Biochemist: One arginine in a loop of this target touches both chains of an antibody Fv. The target is a DUF4326 domain-containing protein from Pseudomonadota, with this sequence: MPVRVQLRRSRGWRMPPDTVKVDRSTRWGNPFPAASAAARAEAVARFRAFVAAPGQADLREAIRRELRGRNLACWCPLDGPCHADELLRIANA

The starting Fv is: VH: QVQLVQSGAEVKKPGASVKVSCKAFGYTFTNLPIHWVRQAPGQGLEWVGWIIPGFDVTRYAQKFQGRVTMTRDTSISTAYMELSRLRSDDTAVYYCARTSGSFWDLDLAYWGQGTMVTVSS VL: DIQMTQSPSSVSASVGDRVTIACQASQSIYDELNWYQQRPGKAPQLLIYKASTLQSGVPSRFSGSGSGTDFTLTINSLQPEDFATYYCQQGESMDLTFGGGTKLEIK

Predicted complex (target, then binder):
């Protein structure tokens, strides 16, 4: 089952196999920025509304086509909210 | 059919600001980003940033942080790019553009006609 | 930012010739490479996306290839309307970047 992965800068850390980077440096990033942990929950909620909007069917299809079965890596702490959780849900439903 | 129609040419002095408009037709304006790309005379293409109009969220190229502001008026399906503290090397044609499909399809399939901005003393 | 290096900067060719233009990314962009044609005084037009897929209405004499960091646009049997400037652009990052362009001139 695909999982969320936390990106690390530490020496020796390597991206797991079958993992796609979905942070804001990539096209899969959350367009809604967050400056704090509280702002991150709101940014993720805005992301969820954005991808669920009626006019975003092509966006959801791209998520299914390209991210299905892949682990998704972002900088967000694993015990907090991340748009990668929404991408995992859509891609693997 | 998708169409992007931009405002007319501008002549500005150094230190001024310019605001270019881009009116969108033929699709749901609110859900897809409008990208801005500029081209100095005889030079290549340079990405400036994007705005998602319905969510009023922006992203700017690092070079333009602090000088560019992208806004919109959803009631008239129009996006705006404002560039402040103009200098002569901001002289360029400014294009608005839209992707072929979703937000994450970063191929710019639809382009406005361009707006020439000339900055001279 | 992902830097895109295009070569050559200009090419002189004749109608009927085959021309190849190269584009190199500073890091892997997988297949997220787009090509544009720009005629003098006109906005750019999308030619190829995802490295090798022709945009609707683009003649089959255009083809794209490559993946990772090295990409090629090929024009077979040049026509008079093909004399333009060509740009590559990566779409892997939300911070879009373009190559410096290749001007294709009539010989």
């Amino acid at each position: 089952m695909p999982v969320r992965v936390q990106l690390r800068r530490s020496r020796g850390w390597r991206m797991p196999p079958d993992t796609v980077k979905v942070d804001r440096s990539t096209r899969w990033g959350n367009p809604f920025p967050a400056a704090s942990a509280a702002a991150r929950a709101e940014a993720v909620a805005r992301f969820r509304a954005f991808v669920a909007a009626p006019g975003q069917a092509d966006l959801r299809e791209a998520i299914r086509r390209e991210l299905r079965g892949r682990n998704l890596a972002c900088w967000c702490p694993l015990d907090g909210p991340c748009h990668a959780d929404e991408l995992l849900r859509i891609a693997n439903a | 059919q998708v169409q992007l129609v931009q405002s007319g040419a501008e002549v500005k002095k150094p230190g001024a600001s310019v605001k270019v408009s881009c009116k969108a037709f033929g699709y749901t304006f609110t859900n897809l980003p409008i990208h801005w790309v500029r081209q100095a005379p005889g030079q290549g293409l340079e990405w400036v940033g994007w705005i998602i109009p319905g969510f009023d969220v922006t992203r700017y190229a690092q070079k333009f942080q602090g000088r560019v502001t992208m806004t919109r008026d959803t009631s008239i399906s129009t996006a705006y790019m404002e560039l402040s503290r103009l200098r002569s090397d901001d002289t360029a044609v400014y294009y608005c553009a839209r992707t072929s499909g979703s937000f994450w399809d970063l191929d710019l399939a639809y382009w406005g006609q361009g707006t020439m901005v000339t900055v001279s003393s | 930012d992902i830097q895109m290096t295009q070569s050559p900067s200009s090419v002189s060719a004749s109608v009927g010739d085959r021309v190849t233009i190269a584009c190199q990314a500073s890091q892997s962009i997988y297949d997220e490479l787009n090509w544009y044609q720009q005629r003098p005084g006109k906005a750019p037009q999308l030619l190829i996306y995802k490295a090798s897929t022709l945009q609707s209405g683009v003649p089959s004499r255009f083809s794209g290839s490559g993946s990772g960091t090295d990409f090629t646009l090929t024009i077979n049997s040049l026509q008079p309307e093909d004399f333009a400037t060509y740009y590559c652009q990566q779409g892997e990052s939300m911070d879009l970047t373009f190559g410096g362009g290749t001007k294709l001139e009539i010989k």

Structural biologist: That is Arg27, which meets CDR-H3, CDR-L1 and CDR-L3. Binder residues carry VH or VL and are numbered sequentially along each chain; unlabelled residues are the target's. All structures and effects here come from computation, not experiment. Each mutant is built on the best design so far, the reference, and compared with it.

Biochemist: What does VH R59L/W104S do?

Structural biologist: Computed binding goes up, making this the reference. In CDR-H3, VH Trp104 lies against Arg27, Trp28, Phe47, Leu59 and Ile63, whereas serine keeps just the Trp28 contact and a backbone hydrogen bond to Arg27. In CDR-H2, VH Leu59 loses the arginine's hydrogen bond to the Arg24 backbone. This pair alone cannot show which mutation helps.

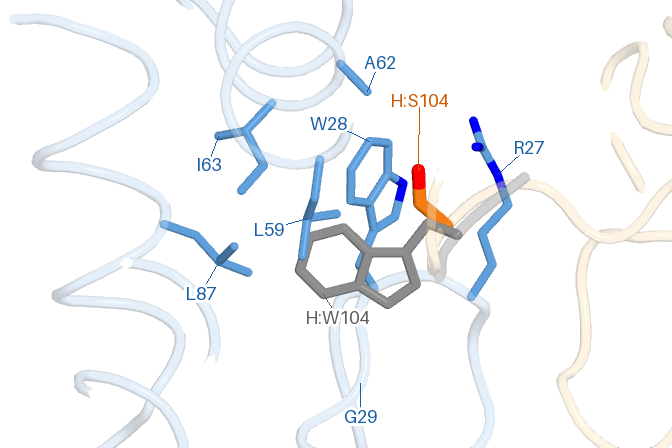
VH W104S near Arg27, Trp28 and Ile63, with the old side chain gray, the new one orange and target residues blue. Only one of the repeated predictions is pictured each time, with dashes for its possible hydrogen bonds; some don't hold up in repeat predictions, and the text doesn't count them.

Biochemist: And VH S104F?

Structural biologist: Computed binding holds about level, so serine stays. Phenylalanine reaches Leu59 and Ile63 and keeps the backbone bond to Arg27, but VH Phe103 loses touch with Leu59. The gains and losses may cancel.

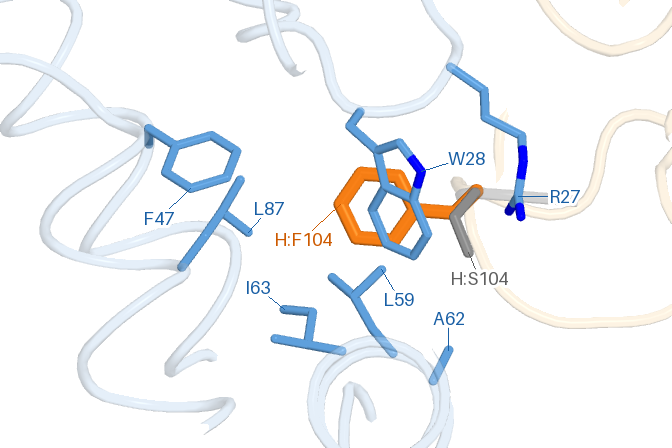
VH S104F among Arg27, Trp28, Leu59 and Ile63.

Biochemist: What about VH S104D/VL K50R?

Structural biologist: It sends computed binding far down. In the reference, VH Ser104 bonds to Arg27 and VL Lys50, in CDR-L2, forms a salt bridge with Glu66. The mutant cannot be placed reliably on the target, so its contacts are unknown and neither mutation can be singled out.

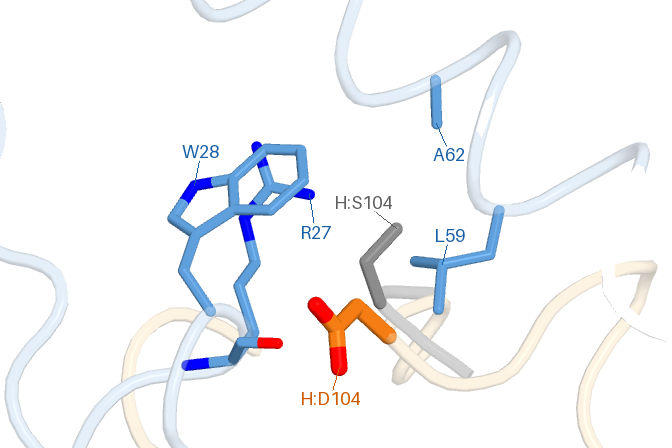
VH S104D laid onto the reference pose, near Arg27 and Trp28.

Biochemist: How does VL E32Q fare?

Structural biologist: Computed binding goes down. Glutamine at this CDR-L1 position still rests against Arg27, but lacks glutamate's salt bridge to it. Here, that loss may outweigh removing a negative charge near Glu66.

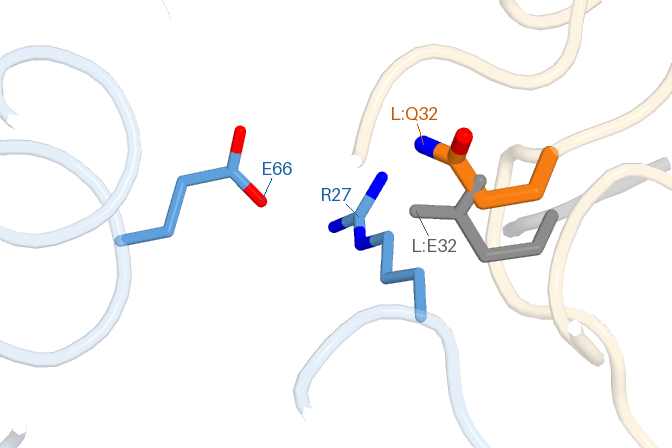
VL E32Q with Arg27 and Glu66.

Biochemist: And VH L59F/S104G?

Structural biologist: Computed binding drops steeply, with no dependable pose. VH Leu59 only grazes Arg24 in the reference, while VH Ser104 meets Arg27 and Trp28. Glycine might loosen CDR-H3, but the phenylalanine could also be responsible.

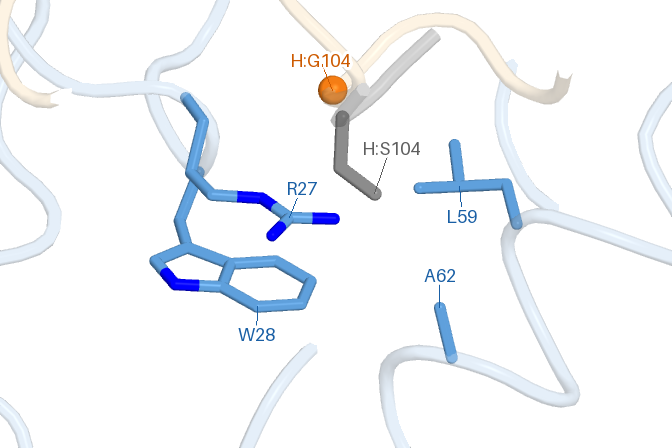
VH S104G near Arg27, Trp28, Leu59 and Ala62.

Biochemist: What happens with VL G91E, in CDR-L3?

Structural biologist: Computed binding goes down a long way. Glycine and glutamate both merely brush Arg27, and VL Met94 gains a contact with Gly29, so the contacts don't explain the loss.

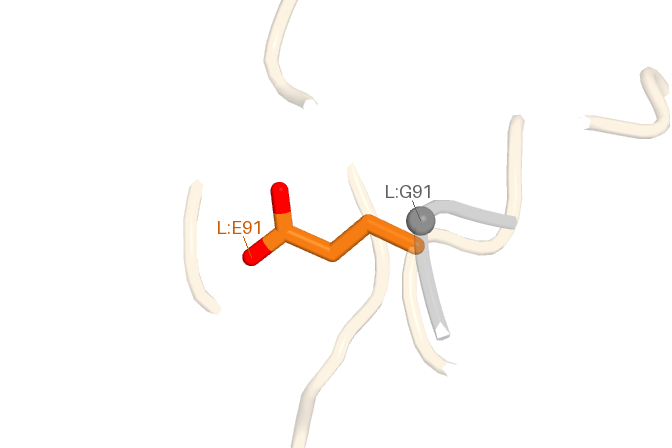
VL G91E, with no target residue close enough to draw.

Biochemist: And VH L59R?

Structural biologist: Computed binding goes up, and this becomes the reference. Where leucine hardly reaches Arg24, arginine restores the hydrogen bond to its backbone, apparently worth bringing two positive charges together. Only VH W104S now separates the reference from the start, so that mutation helps by itself, despite its smaller contact surface.

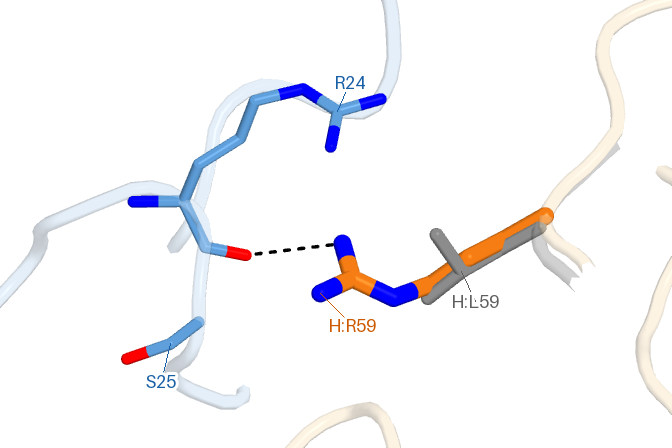
VH L59R beside Arg24 and Ser25.

Biochemist: What does VL M94Q do?

Structural biologist: It takes computed binding down sharply. VL Met94, in CDR-L3, lies against Arg27 and shares a backbone hydrogen bond with Ser25. Glutamine is similar in length but polar, and may replace that packing poorly, though there is no trustworthy pose to check.

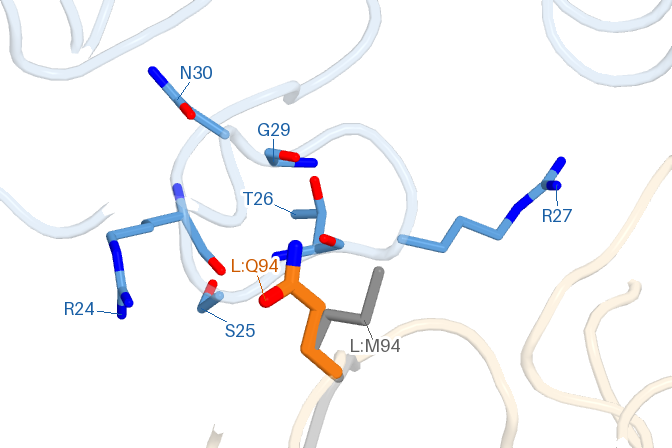
VL M94Q laid onto the reference pose, near Ser25, Thr26 and Arg27.

Biochemist: And VH F103L/VL M94S?

Structural biologist: Computed binding falls a long way. The pair removes both that methionine and the CDR-H3 ring that sits on Pro31, Phe50 and Leu59. Lost hydrophobic packing is plausible, but the pose is uncertain and the two effects cannot be separated.

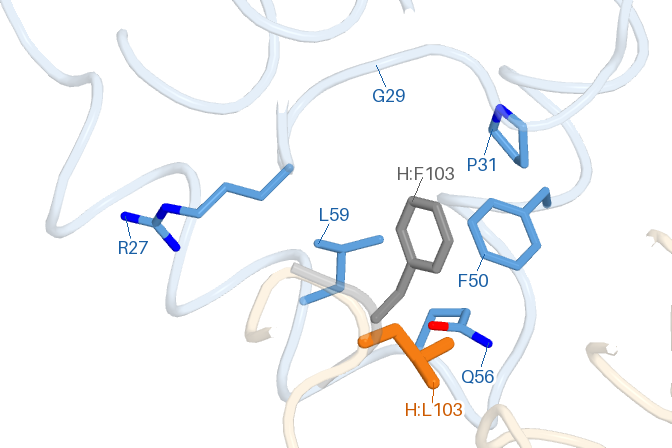
VH F103L laid onto the reference pose, near Pro31, Phe50 and Leu59.

Biochemist: What about VL E32Q on the present reference?

Structural biologist: This time computed binding goes up, and the mutation is carried forward. As before, glutamine keeps the Arg27 packing while shedding both the salt bridge and the like charge near Glu66. The background differs only in having VH Arg59 instead of leucine, and the contacts don't explain the reversal.

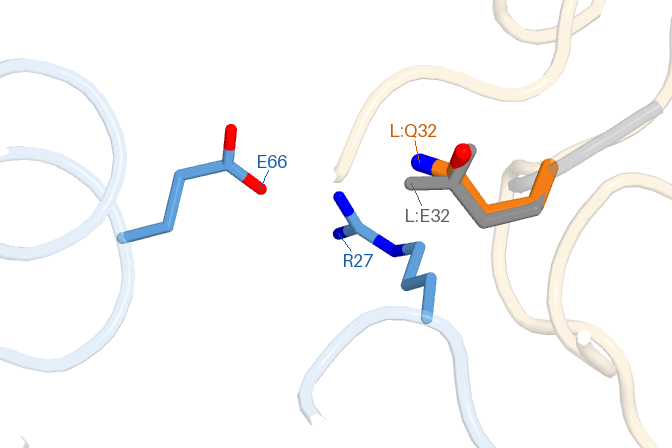
VL E32Q beside Arg27 and Glu66.

Biochemist: And VH S104F on this reference?

Structural biologist: Computed binding goes down. The ring adds packing on Arg27, Leu59 and Ile63, but now the backbone bond to Arg27 disappears, and VH Ser102 leaves Asp58. The bulk may shift CDR-H3 at a cost the added contacts do not repay.

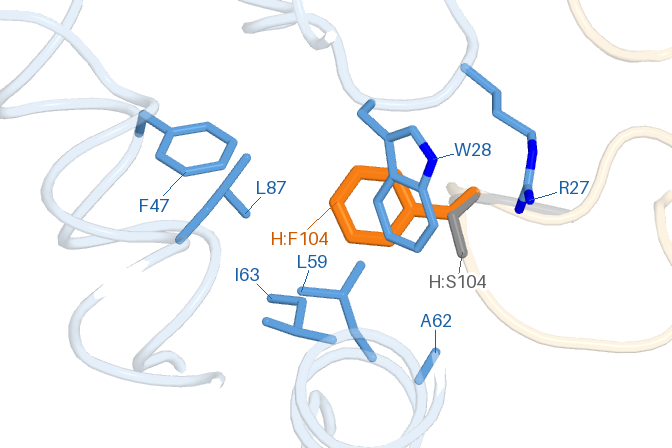
VH S104F with Arg27, Trp28, Leu59 and Ile63.

Biochemist: How does VH R59N fare?

Structural biologist: It brings computed binding down. Arginine bonds to the Arg24 backbone, while asparagine makes no lasting contact with the target. Like leucine, it is probably too short.

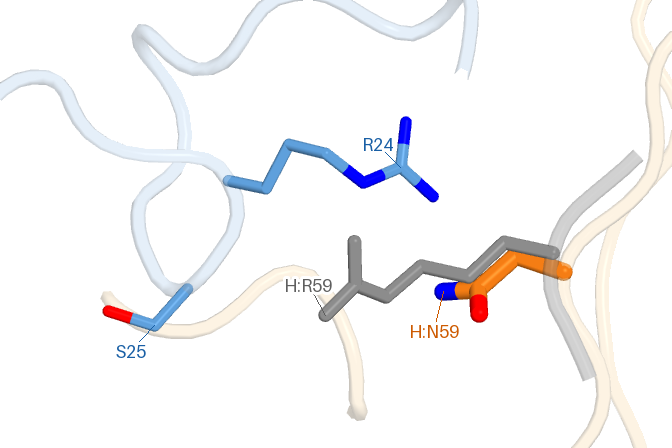
VH R59N near Arg24 and Ser25.

Biochemist: And VH S102K, in CDR-H3?

Structural biologist: Computed binding goes far down. Serine sits against Asp58 and Leu59. Lysine also reaches Ala62, but puts a positive charge near Arg65, and VH Ser104 loses its bond to Arg27. Both repulsion and crowding may contribute.

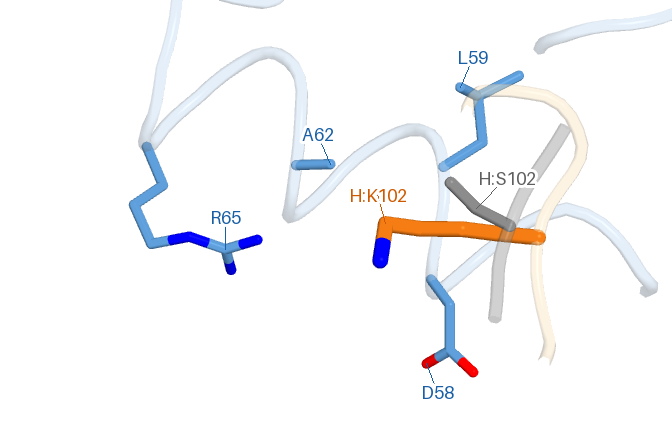
VH S102K with Asp58, Leu59, Ala62 and Arg65.

Biochemist: What happens with VL Q32W?

Structural biologist: Computed binding goes down. Tryptophan keeps glutamine's contact with Arg27 and adds Glu66. Arg27 then trades its salt bridge with VL Glu92 for one with VH Asp105 and gains a hydrogen bond to the VL Gly91 backbone, perhaps a less favorable arrangement overall.

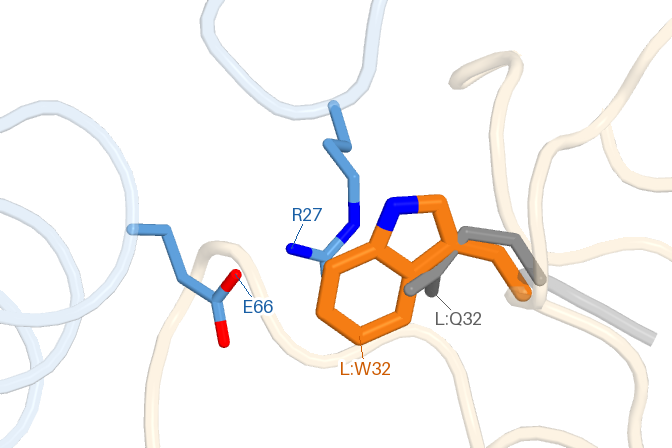
VL Q32W with Arg27 and Glu66.

Biochemist: And VH S102Y/VL K50N?

Structural biologist: The pair pulls computed binding down heavily. Tyrosine adds an Ala62 contact and a hydrogen bond to Glu66, but VH Phe103 comes away from Leu59. VL Lys50 sits near Arg65, whereas asparagine finds no steady partner. Crowding in CDR-H3 is possible, though either mutation could be the cause.

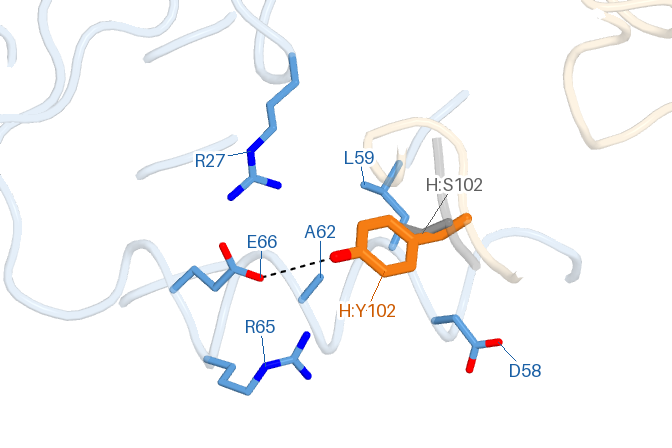
VH S102Y near Asp58, Leu59, Ala62 and Glu66.

Biochemist: What does VH F103S do?

Structural biologist: Computed binding goes down sharply. The ring's packing on Pro31, Phe50 and Leu59 gives way to glancing contacts, and VH Ser104 loses its bond to Arg27. Serine is probably too small and polar to cover this hydrophobic patch.

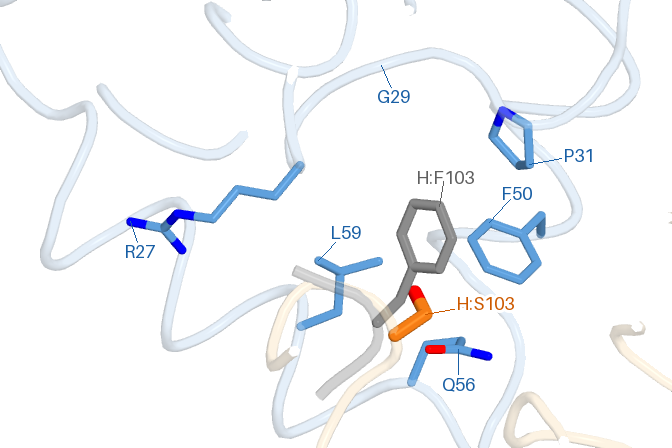
VH F103S with Pro31, Phe50, Gln56 and Leu59.

Biochemist: And VH N31Y/S102M?

Structural biologist: Computed binding ends up far lower. In CDR-H1, tyrosine lies on Ala53, Gly55 and Gln56 but lacks the backbone hydrogen bond that VH Asn31 makes to Gln56. Methionine extends to Ala62, and the bond from VH Ser104 to Arg27 is lost again. That echoes VH S102K, although the pair does not isolate either mutation.

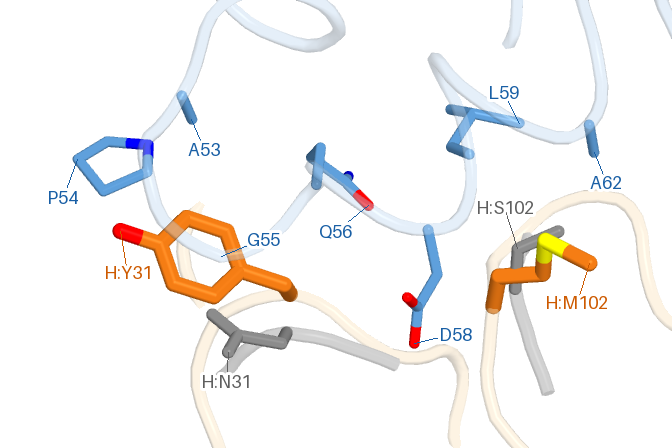
VH N31Y/S102M near Ala53, Gly55, Gln56, Asp58, Leu59 and Ala62.

Biochemist: Which design is best overall?

Structural biologist: The one carrying VH W104S/VL E32Q, with VH Arg59 as in the start. Its computed binding is far above the starting design's, and its interface is predicted with confidence. Its sequence is: VH: QVQLVQSGAEVKKPGASVKVSCKAFGYTFTNLPIHWVRQAPGQGLEWVGWIIPGFDVTRYAQKFQGRVTMTRDTSISTAYMELSRLRSDDTAVYYCARTSGSFSDLDLAYWGQGTMVTVSS VL: DIQMTQSPSSVSASVGDRVTIACQASQSIYDQLNWYQQRPGKAPQLLIYKASTLQSGVPSRFSGSGSGTDFTLTINSLQPEDFATYYCQQGESMDLTFGGGTKLEIK

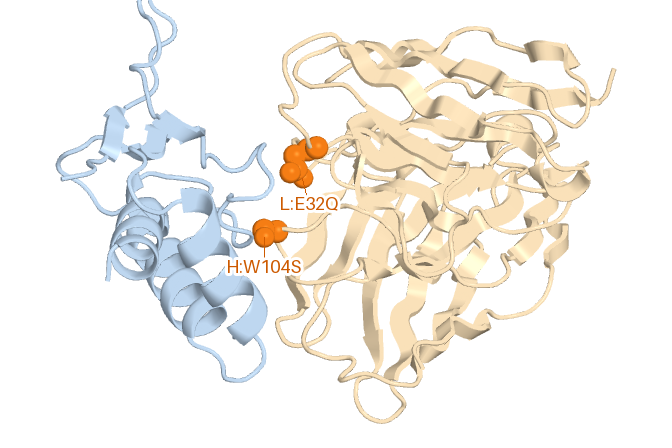
The final complex, with the target pale blue, the binder pale orange, and VH Ser104 and VL Gln32 as orange spheres.

Biochemist: So what does this target want from a binder?

Structural biologist: The predictions favor hydrophobic cover for Pro31, Phe32, Phe50 and Leu59, supplied by the ring of VH Phe103 together with VH Trp50, VH Ile52, VH Phe55 and VH Val57. Along the loop from Arg24 to Trp28, they favor hydrogen bonds involving the backbone: a long VH Arg59 reaching Arg24, a small VH Ser104 holding Arg27, and CDR-L3 bonding to Ser25 and Arg27, with VL Met94 packed alongside. Neutral VL Gln32 is preferred beside Arg27, but only in the background with VH Arg59.

They disfavor a small polar residue in place of VH Phe103, glutamine for VL Met94, glutamate for VL Gly91 and tryptophan for VL Gln32. Every mutant that enlarges VH Ser102 fares far worse, and an aromatic ring in place of VH Ser104 at best breaks even. At those two positions, serine is the favored choice even though larger side chains touch more of the target.